The target is a BTB domain-containing protein from Caenorhabditis auriculariae. The site is a largely helical surface near the end of its chain, flanked by loops, and the binder is a helical miniprotein of 86 residues.

Target sequence: MVFDCTVTLNVGGQLFYTRRSTLANRGENELYKIYSGQTMAESNGTYFIDRDPTLFRYILNYLRDGRVIFPDDPLIMAQLFQEAKALGLEELAEKISLSSKNATGYHDFKF

Starting binder: NRVLEALKKIIEILEKKDDKEAKDLLFMIKLLIKHYKKKYEEEHEEHHDDDDEDAISIIRDIFEAFKEIVSKEDYEDIRQEIISLI

Here is the predicted structure of the unmutated complex.
């Protein structure tokens, strides 16, 4: 049985907390490398992610639920696309790129 | 507007390429164009400096990626126009 503990992620100076198992939910990506032990923790036990934290909550929601809801805003879409590509979340990045041709309001992605 | 003109020139170069990296950049550029067109229509409204900083950061990232996938000639033609904006 794999021990499922809380992990602390330091994303560009902002702390995020999640279950270790959450990092494994969406296949191989940069978060999965933390789960698998490929990425080493800092001396204080946190894992550093050298990314802007502004939209990271959407990344965690995607990993947690396989569902993400975000505003139909061009800058948010561009930034989230960048983050998905940078973190190796190709399924999310592809969904964002395909949805840009849709109506305004909110995006509600289910995987 | 100088940002939109620079972005349009980058589009012209990237549309000639048929790889995934170019298509990813084109998608992001189209989103930026949406942003600046919306901003231009709202310029009688309150100033939105925070959105400009996010947009400029994205432009910088696009330009760095553009540099890696195009010819030195195409890069230098665009570089001079972009530096004054970012």
């Amino acid at each position: 049985m794999v021990f499922d503990c809380t992990v602390t992620l330091n994303v560009g100076g902002q702390l995020f907390y999640t279950r270790r198992s959450t990092l494994a939910n969406r296949g191989e990506n940069e978060l999965y490398k933390i789960y698998s032990g490929q990425t080493m923790a800092e001396s204080n036990g946190t894992y550093f992610i050298d990314r802007d934290p502004t939209l990271f909550r959407y990344i965690l929601n995607y990993l947690r639920d396989g569902r993400v809801i975000f505003p139909d805003d061009p800058l948010i879409m561009a930034q989230l696309f960048q983050e998905a590509k940078a973190l190796g979340l190709e399924e999310l990045a592809e969904k964002i790129s395909l949805s840009s041709k849709n109506a305004t309001g909110y995006h509600d992605f289910k995987f | 507007n100088r940002v939109l003109e620079a972005l349009k020139k980058i589009i012209e170069i990237l549309e000639k390429k048929d790889d995934k990296e170019a298509k990813d950049l084109l998608f992001m550029i189209k989103l930026l164009i949406k942003h600046y067109k919306k901003k231009y229509e709202e310029e009688h409204e309150e100033h939105h400096d925070d959105d400009d900083e996010d947009a400029i950061s994205i432009i910088r990232d696009i330009f760095e990626a553009f540099k890696e996938i195009v010819s030195k000639e195409d890069y230098e033609d665009i570089r001079q126009e972009i530096i004054s904006l970012i």

All structures and binding changes here are computed, with none measured in the lab. Each variant mutates the parent, the best binder so far, at several positions together, so its outcome belongs to the whole set.

The first variant carries F27I, L31I and L32F, in helix 2. Binder F27 rests on the target's F81, I96, S97 and S100, L31 on P74, M77 and A78, and L32 grazes L75. Could these mutations boost affinity? No, predicted binding falls sharply. The binder shifts: I27 keeps only F81, I31 slides toward I96 and S97, and F32 takes over P74 and A78. Isoleucine branches close to the backbone and may fit these spots poorly.

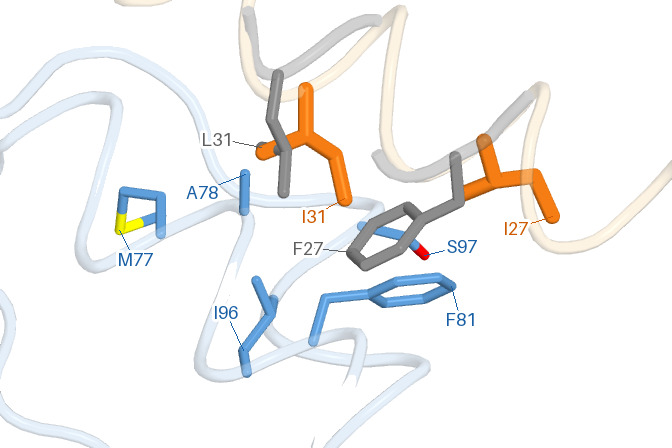
L31I and F27I near target M77, A78, F81, I96 and S97, with the old binder laid onto the new pose, old side chains gray, new ones orange and target residues blue. In every panel, a dashed line is a polar contact in that particular model; the text counts only contacts that most of the models share.

Binder K30 and K38, in helix 2, have no steady partners, while I58, in helix 3, touches the target's Q79. How would you describe the impact of K30M, K38R and I58L? Positive, the prediction says, and this variant becomes the parent. M30 packs against target F109, and L58 against A78. R38 lies on P74 and forms both a salt bridge and a backbone hydrogen bond with D72. Arginine's broad charged tip suits that acidic spot, though any of the mutations could be responsible.

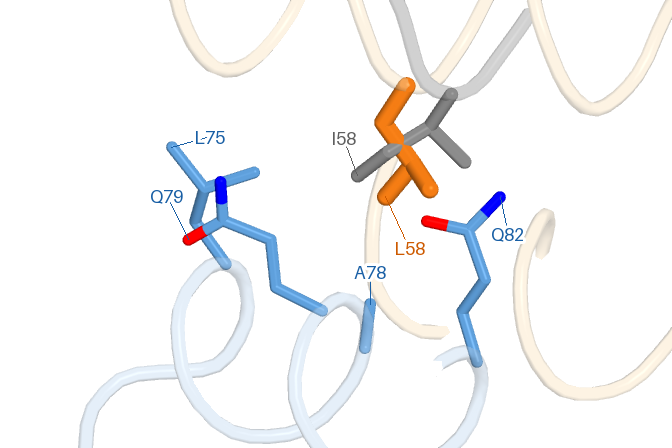
I58L beside target L75, A78, Q79 and Q82.

Binder F27 still covers the target's F81 patch, K37 is free, and D52 skims L75. Could F27K, K37I and D52Y cost the binder some grip? Yes, the predicted grip loosens greatly. K27 forms a salt bridge with target E94 but gives up I96 and S100. I37 reaches F109 as binder M30 loses it, and Y52 finds no partner. A charge probably substitutes poorly for nonpolar packing at position 27.

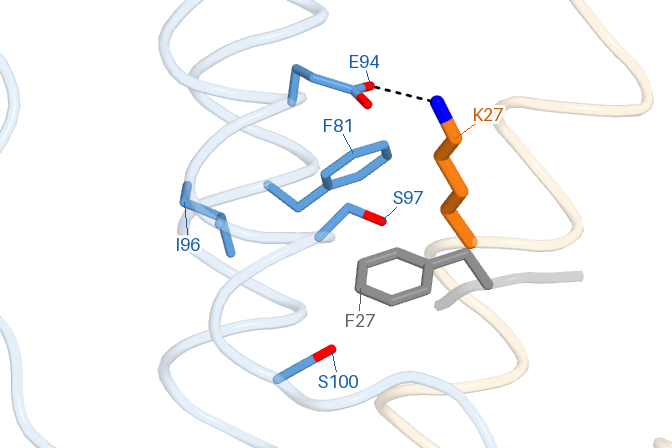
F27K among target F81, E94, I96, S97 and S100.

Could E15Q, D24A and K34R strengthen binding? Binder E15, in helix 1, hardly reaches the target's K110, D24 lies on F81 and pairs with K85, and K34 touches P74. No, modelled binding is much weaker. Q15 gains target F111 and R34 adds T104, but A24 cannot form the K85 salt bridge, a plausible source of the loss.

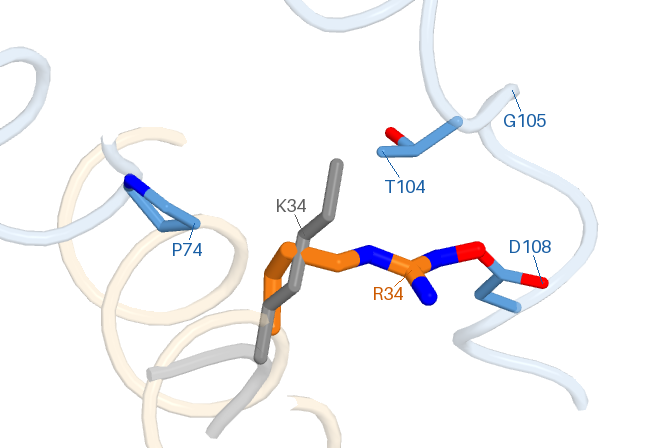
K34R with target P74, T104, G105 and D108.

Binder I33 and K37 make no lasting contact, and L58 sits on the target's A78. What impact do I33Q, K37F and L58R have? Negative, most likely: predicted binding drops. Q33 and F37 stay unengaged, R58 adds a hydrogen bond to target Q79, and binder M30 leaves F109. The new polar bond may not repay the lost packing.

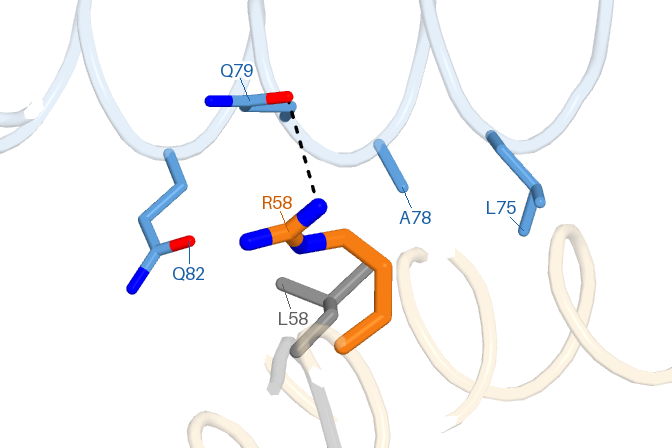
L58R beside target L75, A78, Q79 and Q82.

Could F27M, K34R and L58I loosen the hold? The outgoing residues touch the target's F81 patch, P74 and A78, respectively. Yes, the computed hold is far weaker. M27 retains F81 and S97 but loses I96 and S100, I58 returns to Q79, and R34 bonds to the S100 backbone. Reduced packing at 27 and 58 may be responsible, though R34 is now common to two poor variants.

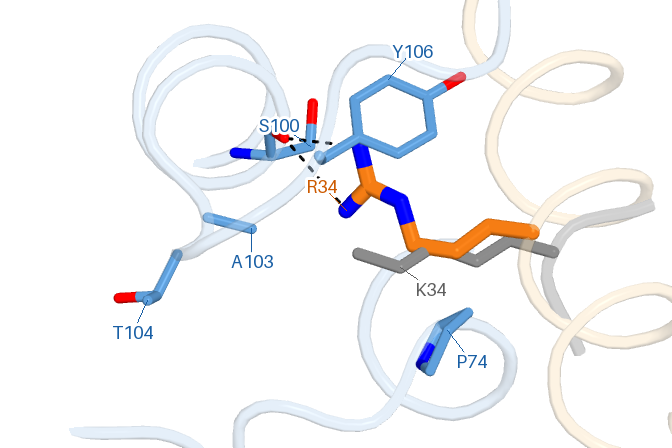
K34R with target P74, S100, A103, T104 and Y106.

Binder M30 touches the target's F109, K34 touches P74, and K37 is free. Could M30Q, K34E and K37I raise affinity? No, predicted binding stays about level, and the parent is kept. Q30 lets go of F109 while I37 picks it up, perhaps an even trade. E34 still meets P74, suggesting that this contact needs no positive charge.

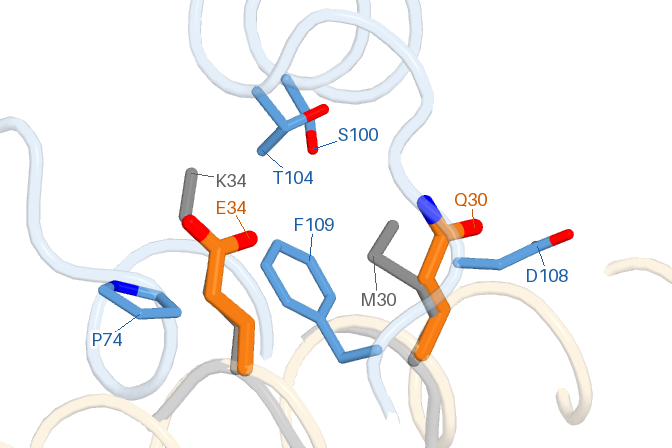
K34E and M30Q near target P74, S100, T104, D108 and F109.

How would you rate E15R, F27L and I33F? Binder E15 only brushes the target's K110, F27 lies on the F81 patch, and I33 has no partner. The predicted effect is positive, making this the new parent. L27 keeps target F81, S97 and S100. R15 packs on F109 and bonds to its backbone, while F33 meets F109 and F111. Binder I11 also gains F109, and L26 gains Y106. The benefit plausibly comes from covering the aromatic rings of the target's tail.

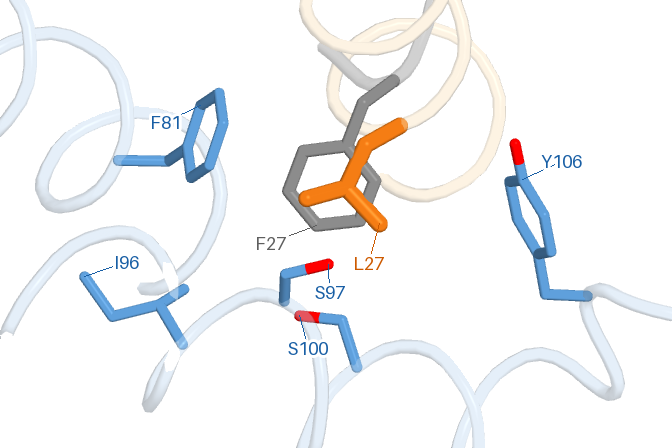
F27L among target F81, I96, S97, S100 and Y106.

Binder K34 now touches the target's P74 and bonds to the A103 backbone, H35 rests on L75, and S84, in helix 4, makes no contact. Could K34E, H35W and S84E cost some grip? No, the modelled grip is much as before, so the parent stands. E34 loses the hydrogen bond, W35 spans P74 and L75, and E84 stays free. Small gains and losses may cancel.

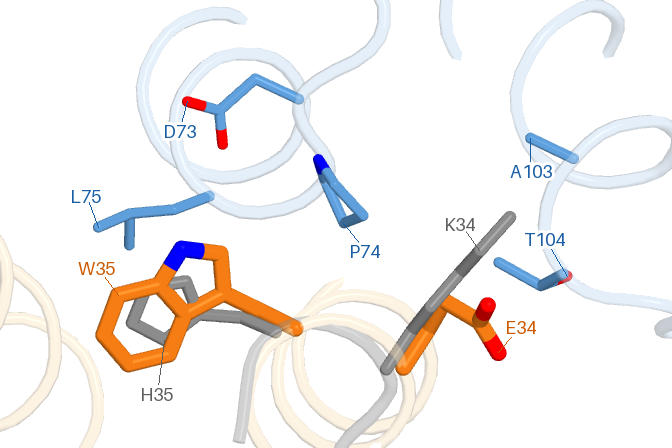
K34E and H35W near target D73, P74, L75, A103 and T104.

Could K23E, D24Y and F33R improve binding? Binder K23 is free, D24 pairs with the target's K85 beside F81, and F33 covers F109 and F111. No, predicted binding declines steeply. E23 engages target K101 and Y106, and Y24 bonds to E94, but the K85 bridge disappears and R33 leaves the tail. The new polar links apparently cannot replace those contacts.

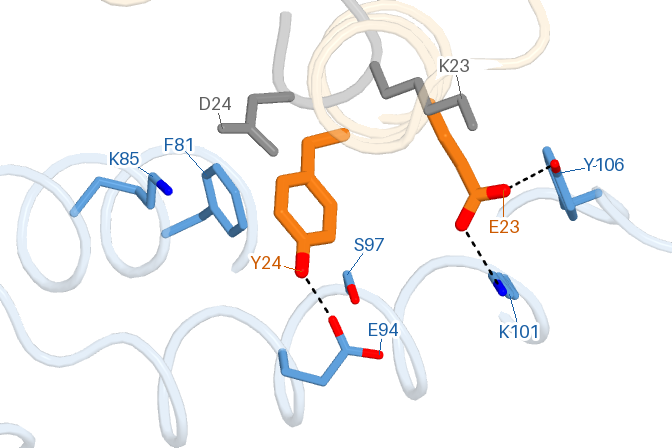
D24Y and K23E near target F81, K85, E94, S97, K101 and Y106.

Binder I11 packs against the target's F109 and F111, R38 holds D72 and P74, and D54 skims L75 and Q79. What is the impact of I11A, R38Y and D54E? Negative, by prediction. A11 and Y38 both lose their partners, while E54 remains marginal. Alanine is probably too short to reach the rings, and tyrosine has no positive charge to offer D72.

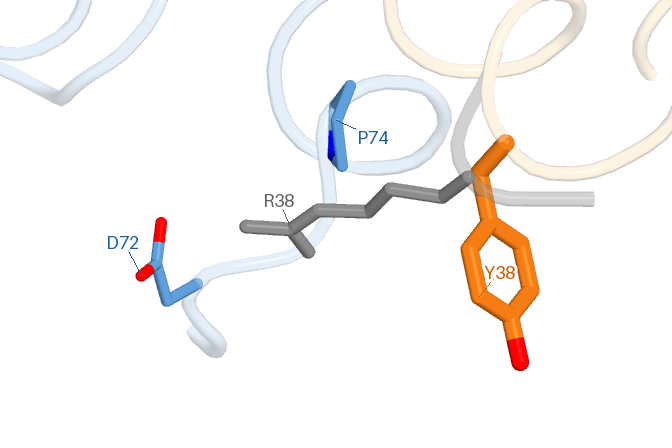
R38Y with target D72 and P74.

Could K8S, D24N and L31M weaken the grip? Binder K8 touches the target's F111, D24 pairs with K85, and L31 nestles among P74, M77, A78, S100 and T104. Yes, the predicted grip slackens greatly. The binder shifts, S8 loses F111, N24 turns to E94 and S97, and M31 gives up A78 and T104. Binder E21 picks up K85, so a salt bridge there seems insufficient by itself.

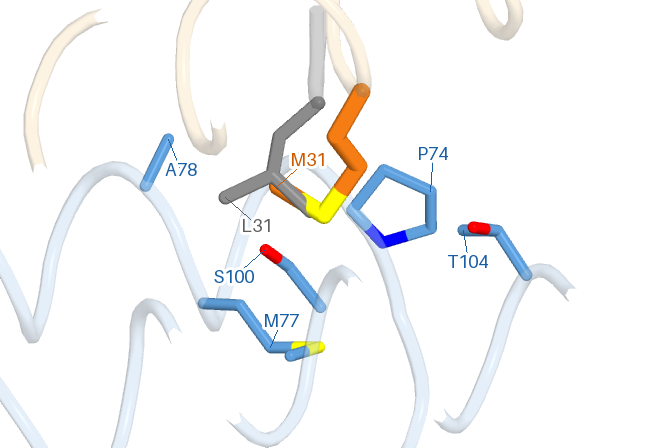
L31M among target P74, M77, A78, S100 and T104.

Binder D24 and L27 share the target's F81, with D24 also holding K85 and L27 reaching S97 and S100. D51 grazes L75. Could D24S, L27A and D51E boost affinity? No, computed binding falls a long way. S24 keeps only F81, A27 moves toward K101 and Y106, and E51 is unengaged. The smaller side chains likely leave F81 poorly covered and K85 without its partner.

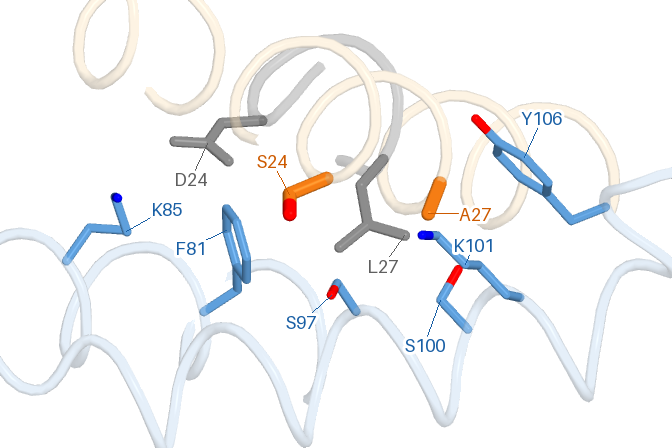
L27A and D24S near target F81, K85, S97, S100, K101 and Y106.

How do K8Q, M28R and L58E affect binding? Binder K8 touches the target's F111, M28 lies on F81 and Q82, and L58 on A78 and Q82. The prediction is strongly negative. No reliable bound arrangement emerges, so new contacts cannot be read. Putting charges at two nonpolar packing positions is a possible cause.

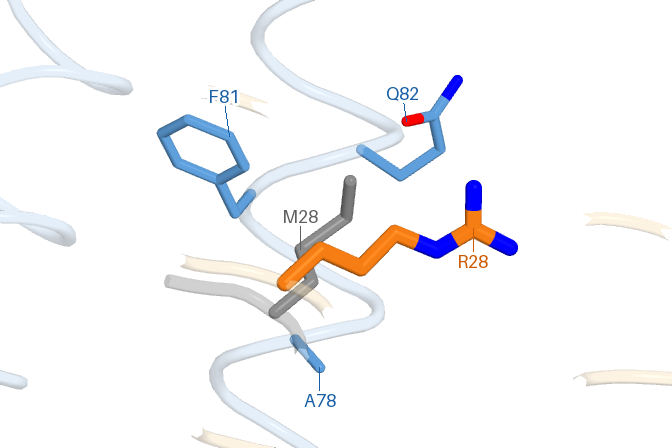
M28R with target A78, F81 and Q82.

Binder L27 meets the target's F81, S97 and S100, L32 scarcely reaches L75, and F33 lies on F109 and F111. Could L27I, L32M and F33Y cost the binder its hold? Yes, predicted binding is far poorer, and the binder's placement is uncertain. There are no dependable contacts to explain why such mild changes matter, although isoleucine at 27 has appeared in a poor variant before.

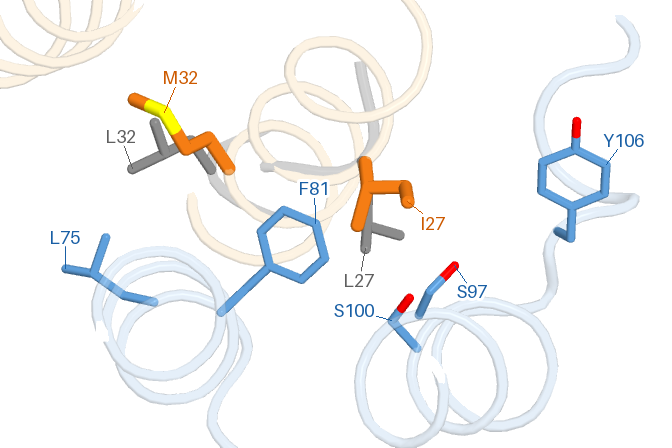
L27I and L32M near target L75, F81, S97, S100 and Y106.

Could L26P, L31M and L32V tighten binding? Binder L26 touches the target's Y106, L31 sits between P74 and S100, and L32 skims L75. No, modelled binding is far weaker, with no trustworthy docking position. Proline lacks the backbone NH that a helix needs, so it may disrupt helix 2, the main binding helix.

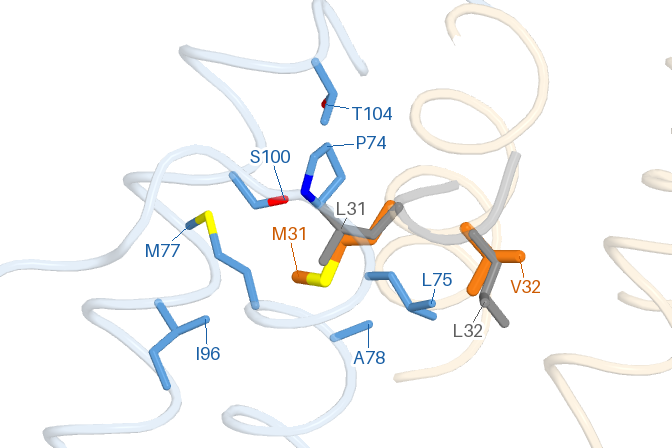
L31M and L32V near target P74, L75, M77, A78, I96, S100 and T104.

Binder L26 rests on the target's Y106, A55 on L75, and L58 on A78 and Q82. How would you describe the impact of L26V, A55V and L58H? Strongly negative, the prediction says. V26 keeps Y106, but V55 loses L75 and H58 moves onto it. Binder I11 and R15 also lose their hold on F109. A changed fit at helix 3 may unsettle contacts across the interface.

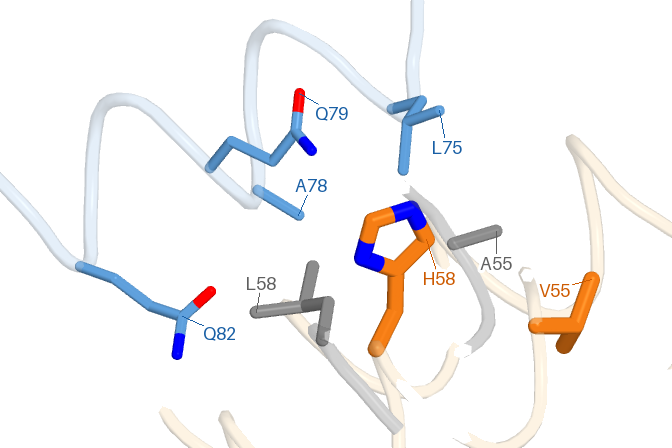
L58H and A55V near target L75, A78, Q79 and Q82.

The best design overall carries K30M, K38R and I58L together with E15R, F27L and I33F. It is predicted to bind better than the start, with a confidently modelled interface.

Final binder: NRVLEALKKIIEILRKKDDKEAKDLLLMIMLLFKHYKRKYEEEHEEHHDDDDEDAISLIRDIFEAFKEIVSKEDYEDIRQEIISLI

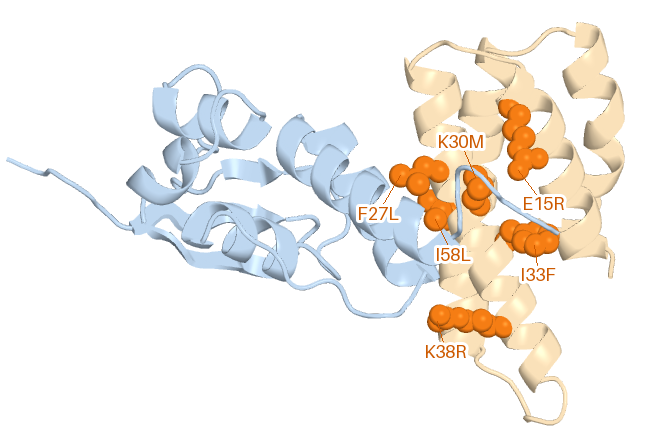
The final complex, with the target pale blue, the binder pale orange and side chains that differ from the start as orange spheres.

The predictions favor a nonpolar stripe along binder helix 2: leucine at 27 and methionine at 28 against the target's F81, and leucine at 31 against P74, M77 and A78. Charges flank it, with binder D24 pairing with target K85 and R38 with D72. Helix 3 does best with a small residue at 55 against target L75 and leucine at 58 against A78. The target's aromatic tail, Y106, F109 and F111, suits binder I11, L26, M30 and F33, with R15 bonding to its backbone. Glutamate at binder position 34 and tryptophan at 35 appear tolerated.

Although no mutation was tested alone, the predictions argue against replacing binder D24 or L31, putting isoleucine or alanine at 27, placing charges at 27, 28 or 58, and introducing proline into helix 2. They also discourage trading established packing for new polar bonds.